Our target today is chorismate mutase from a Clostridia species, the enzyme that turns chorismate into prephenate on the way to phenylalanine and tyrosine. The chain we work with may be only one domain of the protein.

The target sequence: MRGIRGAISVEKNTRTAILENTSLLLKEMIANNKLSENDIISIFFTATDDLDEVYPAVAARQLGFADIPLLCYQEMKVKDSLEKCIRVLMFVDFDCALQEVKHVYLKKAKKLRPDLLNQENRLDKER

The binder is an antibody Fv, a heavy and a light variable domain, each numbered sequentially along the chain as shown.

The starting design: VH: QVQLQESGPGLVKPSETLSLTCSISGVSDSASFLSWIRQSPGKGLEWIGYIDYDGDSKYNPSLKSRLTISVDTSKNQFSLKITSVTAADTAVYYCASLTDDGDTLSGYWGQGTPVTVSS VL: EIVLTQSPATLSVSPGGRASLSCRASQSIFKMLSWYQQKPGQAPRLVIYGASNRATDISPRFSGSRSGTDFNLTISRMQSGDFAVYFCQQDLSTPYTFGQGTKLEIK

Co-folded model of the target and the binder:
């Protein structure tokens, strides 16, 4: 069993923006890790307190994950931390011994993992 | 109700830049991102890319080196630019968005704008 | 890139009949498949999203189903307005891709 981490920032505190950005993050986590439907055990969400118009887990239900455990938390307040941020912890049940888990950080949340951003920027710039 | 309209030149010379605009009217909250798709007789429907209102985009790798998608949030306008065009870029160009109507999704597409690349 | 293979290329159905169109994905896309209808000279119209959910204002005569990477669109009691080209599209992984289409024609 492995955990896959993700985060994304949201420009506006609106239902549409929260759901579309959460959906984008979930899709990227699934695609980058080549997950099958049966691999996902549970999905945990956090949102900063400035994102309160809808639960991020609604996006997962709209994508068809209604049959797995989903839970939303409020993210702990930390001075000078990233605002309007949604985080995801996805627990998956597959053998990762031969495959490295790919964590996903999108939009302004990329600054939470600058090592991942540098790898992506190097590949994009070489094009 | 969301309405999408493409606009731009219908004829573009080879090696020049194709430039299109998509105007969005109706509920601005429901159009948080926009896709560009093109359709040609030889290649069918091809996804070009998307952009959201905060300017983050994804491009089809086949076009990425020639492609720019941008947004002007003050005008609710999205732009598509493809540089160094060839006859292979001749297609009908669409902008499209999905909208959550509460219980269901609606797909909104512009009527399409034909672009011909010819001398 | 995820390839969507539609079959058949052309399907002939009598008015009032039932049509079944197939789309197969080259890898798992979960339920992230949409069906579009396109009539001559018109933009595509969303019919089904999330493999089985009807888009707004789509008749219950349209239904979508999934078995693994195999997806089907079923149209019951075919009406004149249902004869069109149908495309499947995946939106799990960029580049998002379309099938090549199934032409549904009268006969």
């Amino acid at each position: 069993m492995r955990g896959i981490r993700g985060a994304i920032s949201v420009e506006k505190n609106t239902r549409t923006a929260i759901l579309e950005n959460t959906s984008l993050l979930l899709k990227e986590m699934i695609a980058n890790n080549k997950l099958s439907e049966n691999d996902i055990i549970s999905i945990f969400f956090t949102a900063t307190d400035d994102l309160d118009e809808v639960y991020p887990a609604v996006a997962a239900r709209q994508l068809g994950f209604a049959d797995i455990p989903l839970l939303c938390y409020q993210e702990m307040k930390v001075k000078d931390s990233l605002e309007k941020c949604i985080r995801v912890l996805m627990f998956v049940d597959f053998d990762c011994a031969l495959q490295e888990v790919k964590h996903v950080y999108l939009k302004k949340a990329k600054k939470l993992r600058p090592d991942l951003l540098n790898q992506e920027n190097r590949l994009d710039k070489e094009r | 109700q969301v309405q999408l309209q493409e606009s731009g030149p219908g004829l573009v010379k080879p090696s020049e830049t194709l430039s299109l605009t998509c105007s969005i009217s109706g509920v601005s909250d429901s159009a948080s991102f926009l896709s560009w798709i093109r359709q040609s007789p030889g290649k069918g429907l091809e996804w070009i890319g998307y952009i959201d209102y905060d300017g983050d985009s994804k491009y089809n790798p086949s076009l990425k080196s020639r492609l720019t998608i941008s947004v002007d949030t003050s005008k609710n306008q999205f732009s598509l630019k493809i540089t160094s065009v060839t006859a292979a870029d001749t297609a009908v160009y669409y902008c499209a968005s999905l909208t959550d109507d509460g219980d269901t999704l609606s797909g909104y597409w512009g009527q399409g704008t034909p672009v011909t690349v010819s001398s | 890139e995820i390839v969507l293979t539609q079959s058949p290329a052309t399907l002939s159905v009598s008015p009032g009949g039932r049509a079944s169109l197939s789309c197969r994905a080259s890898q798992s896309i979960f339920k992230m498949l949409s069906w579009y209808q396109q009539k001559p000279g018109q933009a595509p119209r969303l019919v089904i999203y999330g493999a089985s959910n009807r888009a707004t204002d789509i008749s219950p005569r349209f239904s979508g189903s999934r078995s693994g990477t195999d997806f089907n669109l079923t149209i019951s009691r075919m009406q004149s307005g249902d004869f069109a080209v149908y495309f499947c599209q995946q939106d799990l992984s960029t580049p998002y891709t379309f099938g090549q289409g199934t032409k549904l024609e009268i006969k």

Every structure and every binding effect I describe is computed; these are plausible predictions, not measurements.

The site is a mix of helix and loop, and it is crowded with charge. Lys12, Arg15, Lys27, Lys34, Lys107 and Lys108 are positive; Glu11, Glu20, Glu28 and Glu37 are negative. Between them lie apolar spots: Leu19, Leu24, Ile30, Ala31, Leu63 and Phe65. In the starting model, the heavy chain covers Glu11, Arg15, Glu20, Glu28, Gln62 and Lys107, while the light chain covers Lys27, Ile30, Glu37, Leu63 and Phe65.

We begin in CDR-H2 with the heavy-chain variant D54N + D56S. The predicted effect is neutral, so the starting design remains the working design. Before the change, heavy Asp54 forms a salt bridge with target Lys107 but also sits near Glu11, a like charge. Asn54 keeps only the contact with Glu11, and Ser56 still rests against Lys107, as Asp56 did. Heavy Asp52 keeps its own salt bridge to Lys107, which may cushion the loss.

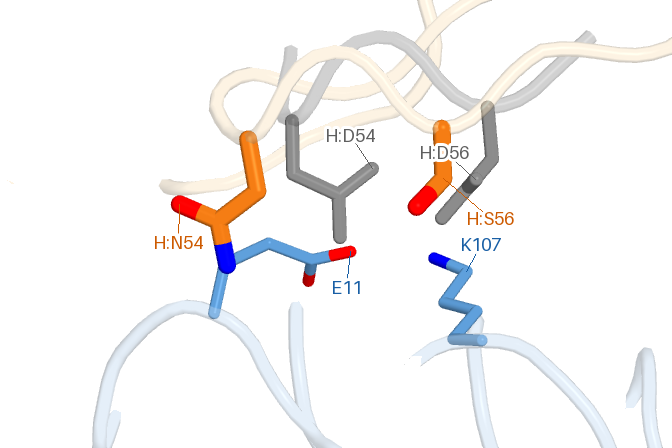
Heavy D54N + D56S beside target Glu11 and Lys107, with the old side chains in gray, the new ones in orange and the target in blue. Only one of the repeated predictions is pictured each time, with dashes for its possible hydrogen bonds; the text goes by what most predictions agree on, which may be fewer bonds.

The next variant pairs heavy D100E in CDR-H3 with light F30D in CDR-L1. Again there is no clear predicted change, and the working design stands. Heavy Glu100 keeps the salt bridge to Arg15 and the hydrogen bond to Gln62. Light Phe30 had covered a broad patch from Ile30 to Phe65; Asp30 keeps only Phe65 and comes close to Glu37, a like charge. Meanwhile heavy Asp29 gains a salt bridge to Lys12, but heavy Asp54 and Lys58 lose theirs to Lys107 and Glu28. Gains and losses may roughly cancel.

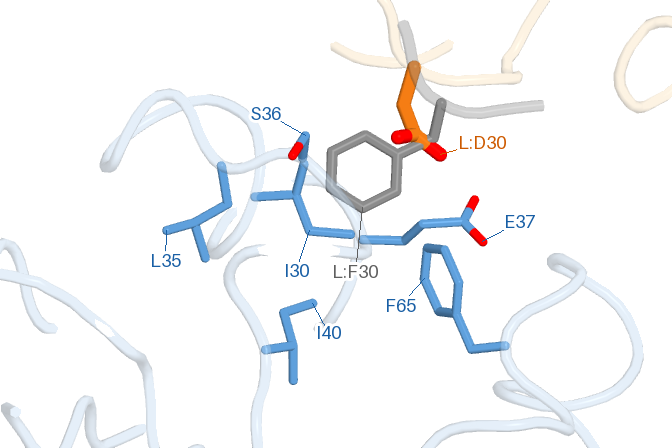
Light F30D near target Ile30, Leu35, Ser36, Glu37, Ile40 and Phe65.

Now CDR-L3, with light L92D + S93I. This variant is predicted to impair binding, and it is set aside. In the working design, light Leu92 lies against Lys27 and Ile30, while Ser93 only grazes Ala31. Asp92 makes a salt bridge with Lys27 instead, Ile93 finds no steady partner, and the whole antibody settles differently. The new charge pair probably does not repay the lost apolar contact with Ile30.

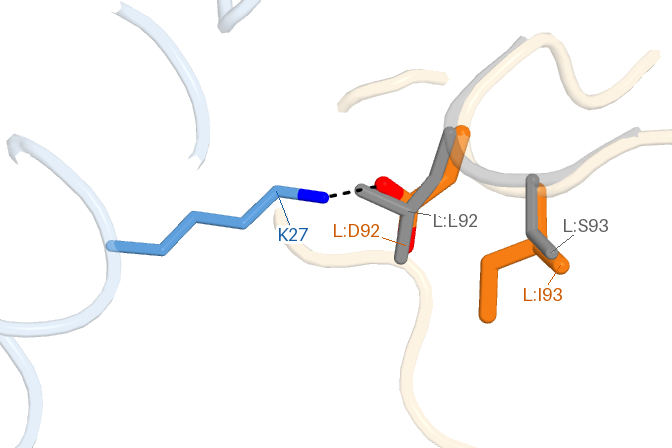
Light L92D + S93I near target Lys27, with the old binder laid onto the new pose.

At the same two positions, we try light L92Y + S93Y. The predicted effect is strongly negative, and the working design does not move. The model finds no placement it can trust, so there are no contacts to read for either tyrosine. The structure cannot tell us why, nor which substitution is responsible.

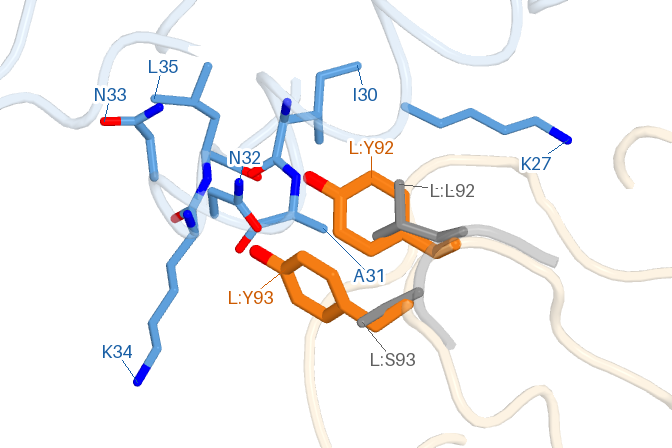
Light L92Y + S93Y laid onto the earlier pose, near target Lys27, Ile30, Ala31, Asn32, Asn33, Lys34 and Leu35.

The following variant combines heavy F33Y, in CDR-H1, with light L92D. Binding is predicted to suffer badly, and the substitutions are dropped. Heavy Phe33 had rested on Glu20; Tyr33 has only slight contact with Arg15 and Thr16, in a different overall pose. Light Asp92 again pairs with Lys27 and again gives up Ile30. Trading an apolar side chain for a charged one looks costly at light 92, but the share due to F33Y cannot be separated.

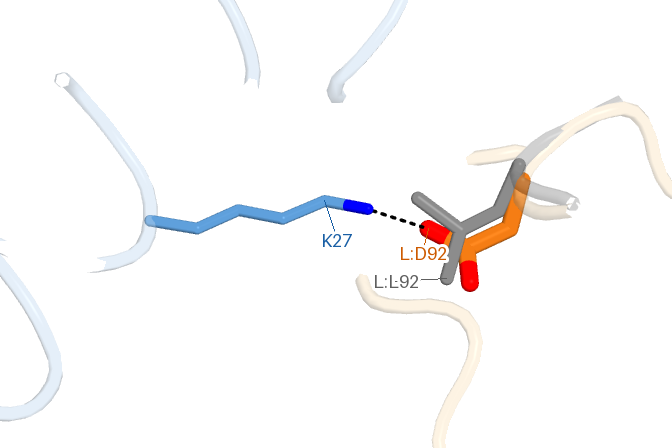
Light L92D near target Lys27, with the old binder laid onto the new pose.

Next come heavy D29H and light M32S. The predicted effect is neutral, and the working design is unchanged. Heavy Asp29 had scarcely met Thr14, and His29 has no steady contact. Light Met32 had covered Lys27 and Leu63; Ser32 only brushes them. The pose shifts, and heavy Asp52 and Asp54 both lose their salt bridges to Lys107. In return, light Lys31 lies against Leu63 and forms a backbone-to-backbone hydrogen bond with it, and heavy Asp100 meets Thr16. These new contacts may make up for what is lost.

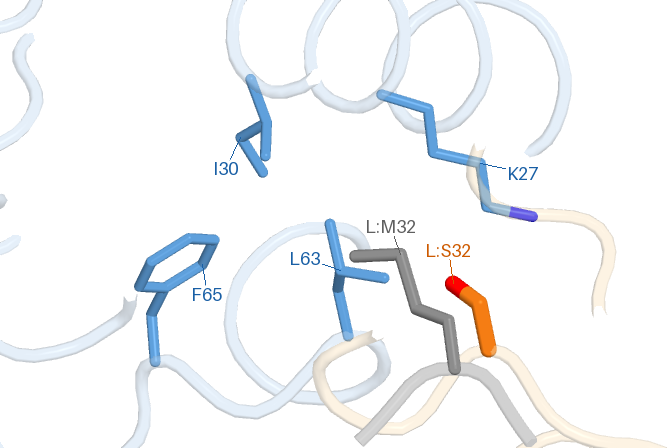
Light M32S near target Lys27, Ile30, Leu63 and Phe65.

We return to two familiar positions with heavy D54E + light F30M. This variant is predicted to improve binding, and it becomes the working design. Heavy Glu54 still touches Glu11, but its salt bridge now goes to Lys108 rather than Lys107. Light Met30 keeps Ile30, Glu37 and Phe65, a smaller patch than Phe30 had. Elsewhere, heavy Asp29 gains a salt bridge to Lys12, and heavy Phe33 reaches Asn21 and Lys107. The longer acid may suit this lysine-rich edge, though the pair was tested together and neither substitution can claim the gain.

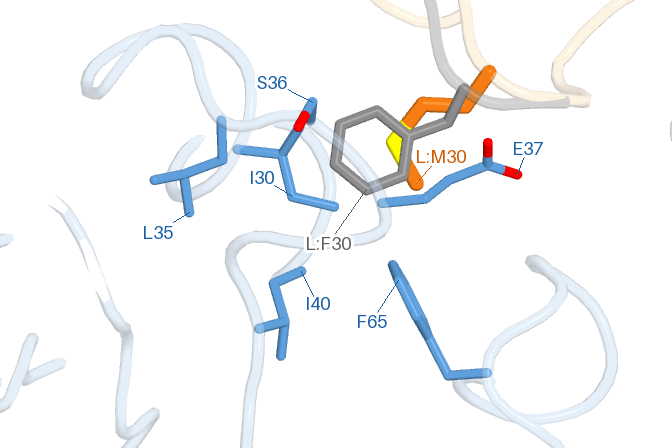
Light F30M near target Ile30, Leu35, Ser36, Glu37, Ile40 and Phe65.

On this new background, we test heavy S28P + D56N. No real change is predicted, so both are left out. Ser28 had only a faint contact with Lys12, and Pro28 has none. Asn56 still rests on Lys107, just as Asp56 does. Because that contact survives without the charge, the acid at heavy 56 may matter little. Two smaller contacts do vanish: heavy Phe33 with Asn21, and the backbone hydrogen bond from heavy Asp100 to Thr16.

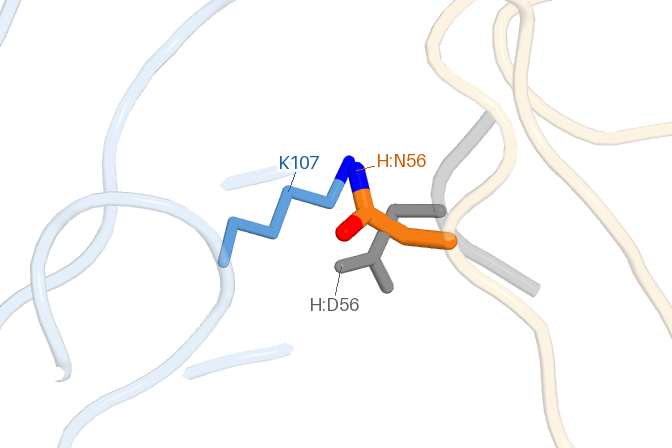
Heavy D56N beside target Lys107.

Back in the light chain, the variant is D91Q + L92E. The predicted effect is negative, and the working design stays. Light Asp91 had held Lys27 twice, by a salt bridge and by a backbone hydrogen bond; Gln91 keeps neither. Glu92 takes over a salt bridge to Lys27 but loses Ile30, and the pose changes. One acid seems to have replaced another at the lysine, while the apolar contact goes unreplaced.

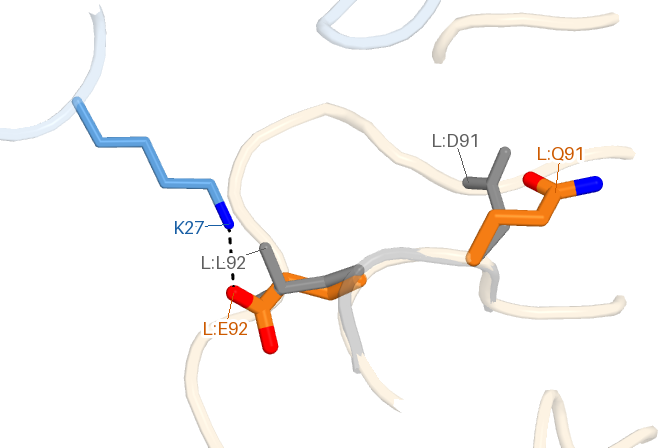
Light D91Q + L92E near target Lys27, with the old binder laid onto the new pose.

Now light S93Y + T94F, with Leu92 left in place. Here the predicted effect is positive, and the variant becomes the working design. Tyr93 lies against Ala31, where Ser93 had little contact, and Phe94 covers part of Glu28, where Thr94 had nothing steady. Light Leu92 also extends to Ala31, and heavy Leu98 now meets Glu20. Some contacts go, including the salt bridge from heavy Asp29 to Lys12. Larger aromatic side chains probably bury more of the helix here, but the two were never tried apart.

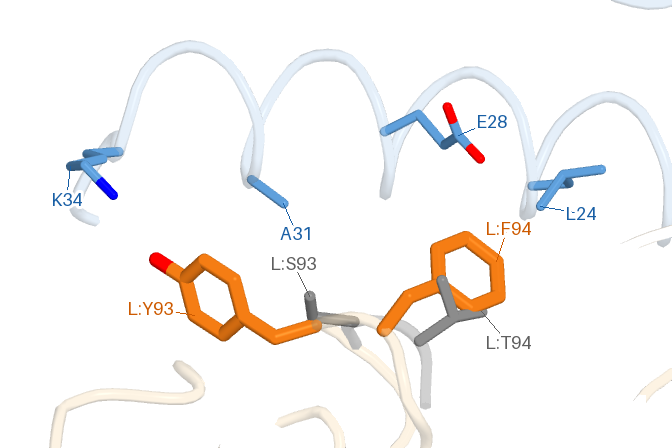
Light S93Y + T94F near target Leu24, Glu28, Ala31 and Lys34.

The next variant is heavy G102K + light M32W. It is predicted to impair binding by a wide margin, and is not kept. Yet Trp32 holds everything Met32 touched, Lys27, Leu63 and Phe65, and adds Ile30. Heavy Gly102 had grazed Arg15; Lys102 has no steady contact. Heavy Asp103 even gains a salt bridge to Arg15, while heavy Leu98 loses Glu20 and light Leu92 loses Ala31. A lysine placed near Arg15 may be unwelcome, but the contacts do not account for so large a drop.

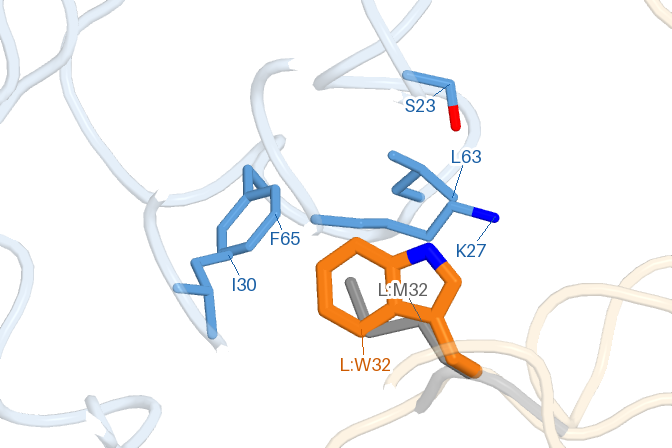
Light M32W near target Ser23, Lys27, Ile30, Leu63 and Phe65.

In CDR-H1, we try heavy D29Y + S30F. Binding is predicted to weaken, and the working design holds. Tyr29 stays against Lys12, as Asp29 was. Phe30 finds no steady contact, where Ser30 had only a slight one with Thr16. Losses appear nearby: heavy Asp56 leaves Lys107, Leu98 leaves Glu20, and Asp100 drops its backbone hydrogen bond to Thr16. A bulky apolar side chain with nothing to cover is a plausible burden, though D29Y may contribute too.

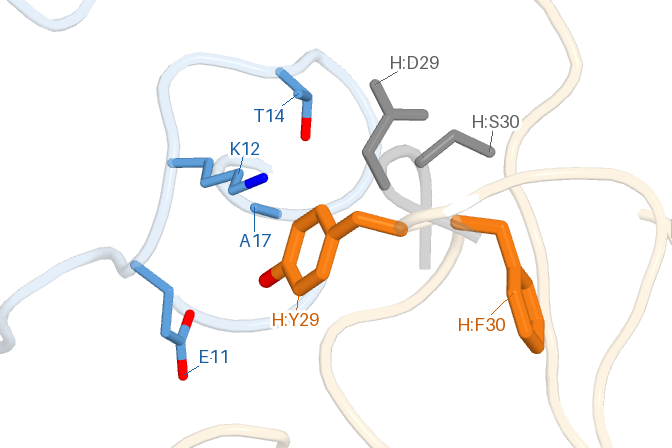
Heavy D29Y + S30F near target Glu11, Lys12, Thr14 and Ala17.

Heavy D56N comes back, this time with D100Y. The predicted effect is neutral, so the working design carries on. Asn56 once more keeps Lys107. Tyr100 gives up the hydrogen bond to Gln62 but lies against Arg15, Leu19 and Gln62, and it retains the backbone hydrogen bond to Thr16. Heavy Asp103 also gains a salt bridge to Arg15, while Leu98 loses Glu20. The broad aromatic ring may stand in for the acid's polar contact.

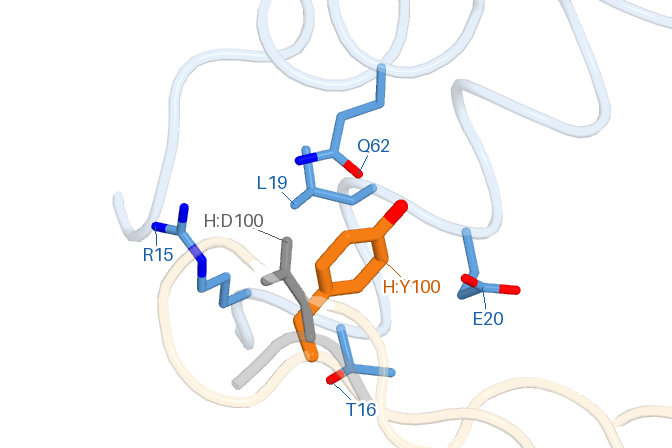
Heavy D100Y near target Arg15, Thr16, Leu19, Glu20 and Gln62.

The same two positions change again in heavy D56E + D100G. This time the predicted effect is negative, and neither is adopted. Glu56 swaps Lys107 for a salt bridge with Lys110. Gly100 has only a trace of contact with Thr16, so Leu19 and Gln62 lose their partner. Heavy Leu98 and light Leu92 also lose Glu20 and Ala31. Without a side chain at heavy 100, that part of the site is probably left uncovered.

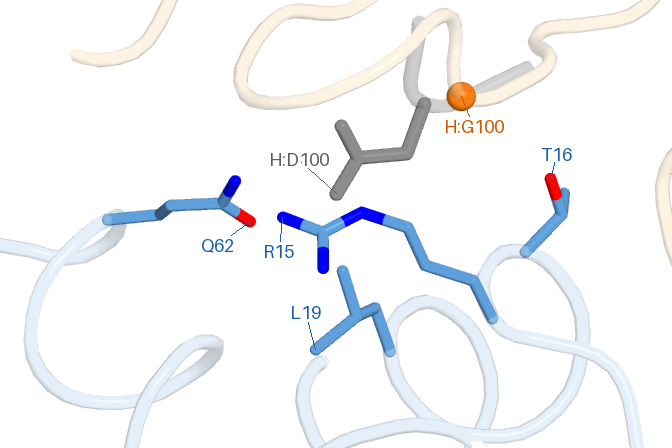
Heavy D100G near target Arg15, Thr16, Leu19 and Gln62.

The next variant is light F94R + Y96I. It is predicted to impair binding, and the working design stays. Arg94 forms a salt bridge with Glu28, in place of Phe94's contact. Ile96 has no steady contact, where Tyr96 had lightly met Leu24 and Lys27. Light Asp91 loses its backbone hydrogen bond to Lys27, Leu92 loses Ala31, and heavy Leu98 loses Glu20. The new charge pair may not compensate for those losses.

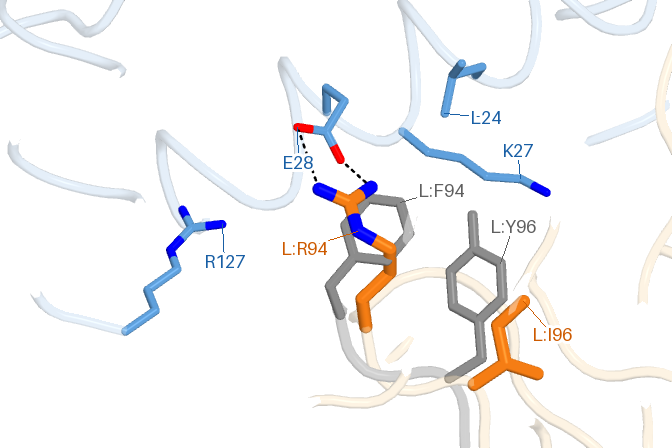
Light F94R + Y96I near target Leu24, Lys27, Glu28 and Arg127.

So the best design overall carries four substitutions: heavy D54E and light F30M, S93Y and T94F. Against the starting design, the predicted improvement is large, and the modelled interface is confident.

The best design: VH: QVQLQESGPGLVKPSETLSLTCSISGVSDSASFLSWIRQSPGKGLEWIGYIDYEGDSKYNPSLKSRLTISVDTSKNQFSLKITSVTAADTAVYYCASLTDDGDTLSGYWGQGTPVTVSS VL: EIVLTQSPATLSVSPGGRASLSCRASQSIMKMLSWYQQKPGQAPRLVIYGASNRATDISPRFSGSRSGTDFNLTISRMQSGDFAVYFCQQDLYFPYTFGQGTKLEIK

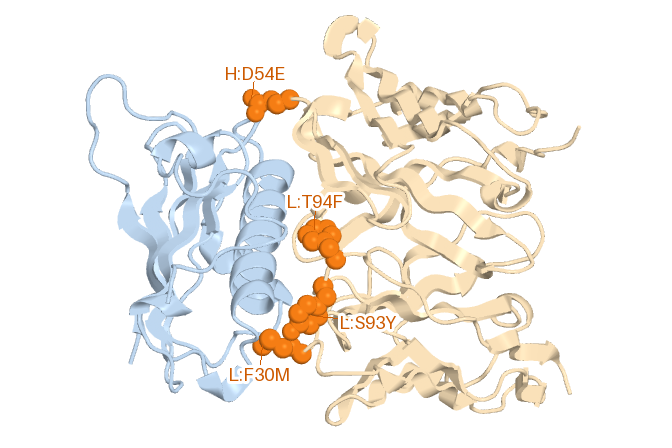
The whole final complex, with the target in pale blue, the binder in pale orange and the side chains that differ from the start as orange spheres.

What, then, does this target want from a binder? On the light chain, the predictions favor an apolar residue at 92, against Lys27, Ile30 and Ala31. Every variant that puts an acid or a tyrosine there is predicted to do worse, always with a partner substitution, and the acids do so even while pairing with Lys27. Next to it, Asp91 holds Lys27 and looks worth keeping. Aromatic residues at 93 and 94 are favored together, provided Leu92 stays; Arg94 looks less suitable despite its salt bridge. Light 30 and 32 are more forgiving: methionine serves at both, and the polar replacements tried there come out neutral.

On the heavy chain, acids at 52 and 54 suit the lysines at 107 and 108, with glutamate at 54 part of a favored pair. Asp52 still sits close to Glu11, a like charge that remains unresolved. Position 56 tolerates loss of its charge. Position 100 seems to need a side chain, whether acid or tyrosine, but not glycine. Phe33 is best left alone, though the evidence is shared with a change at light 92. It also seems wise to avoid a lysine at 102 and a bulky apolar residue at 30, with the same caution about paired changes.

The broad lesson is that, on a surface this charged, a new salt bridge is not enough by itself. The predictions favor acids facing the lysines at the edge, and apolar or aromatic side chains kept over Ile30 and Ala31.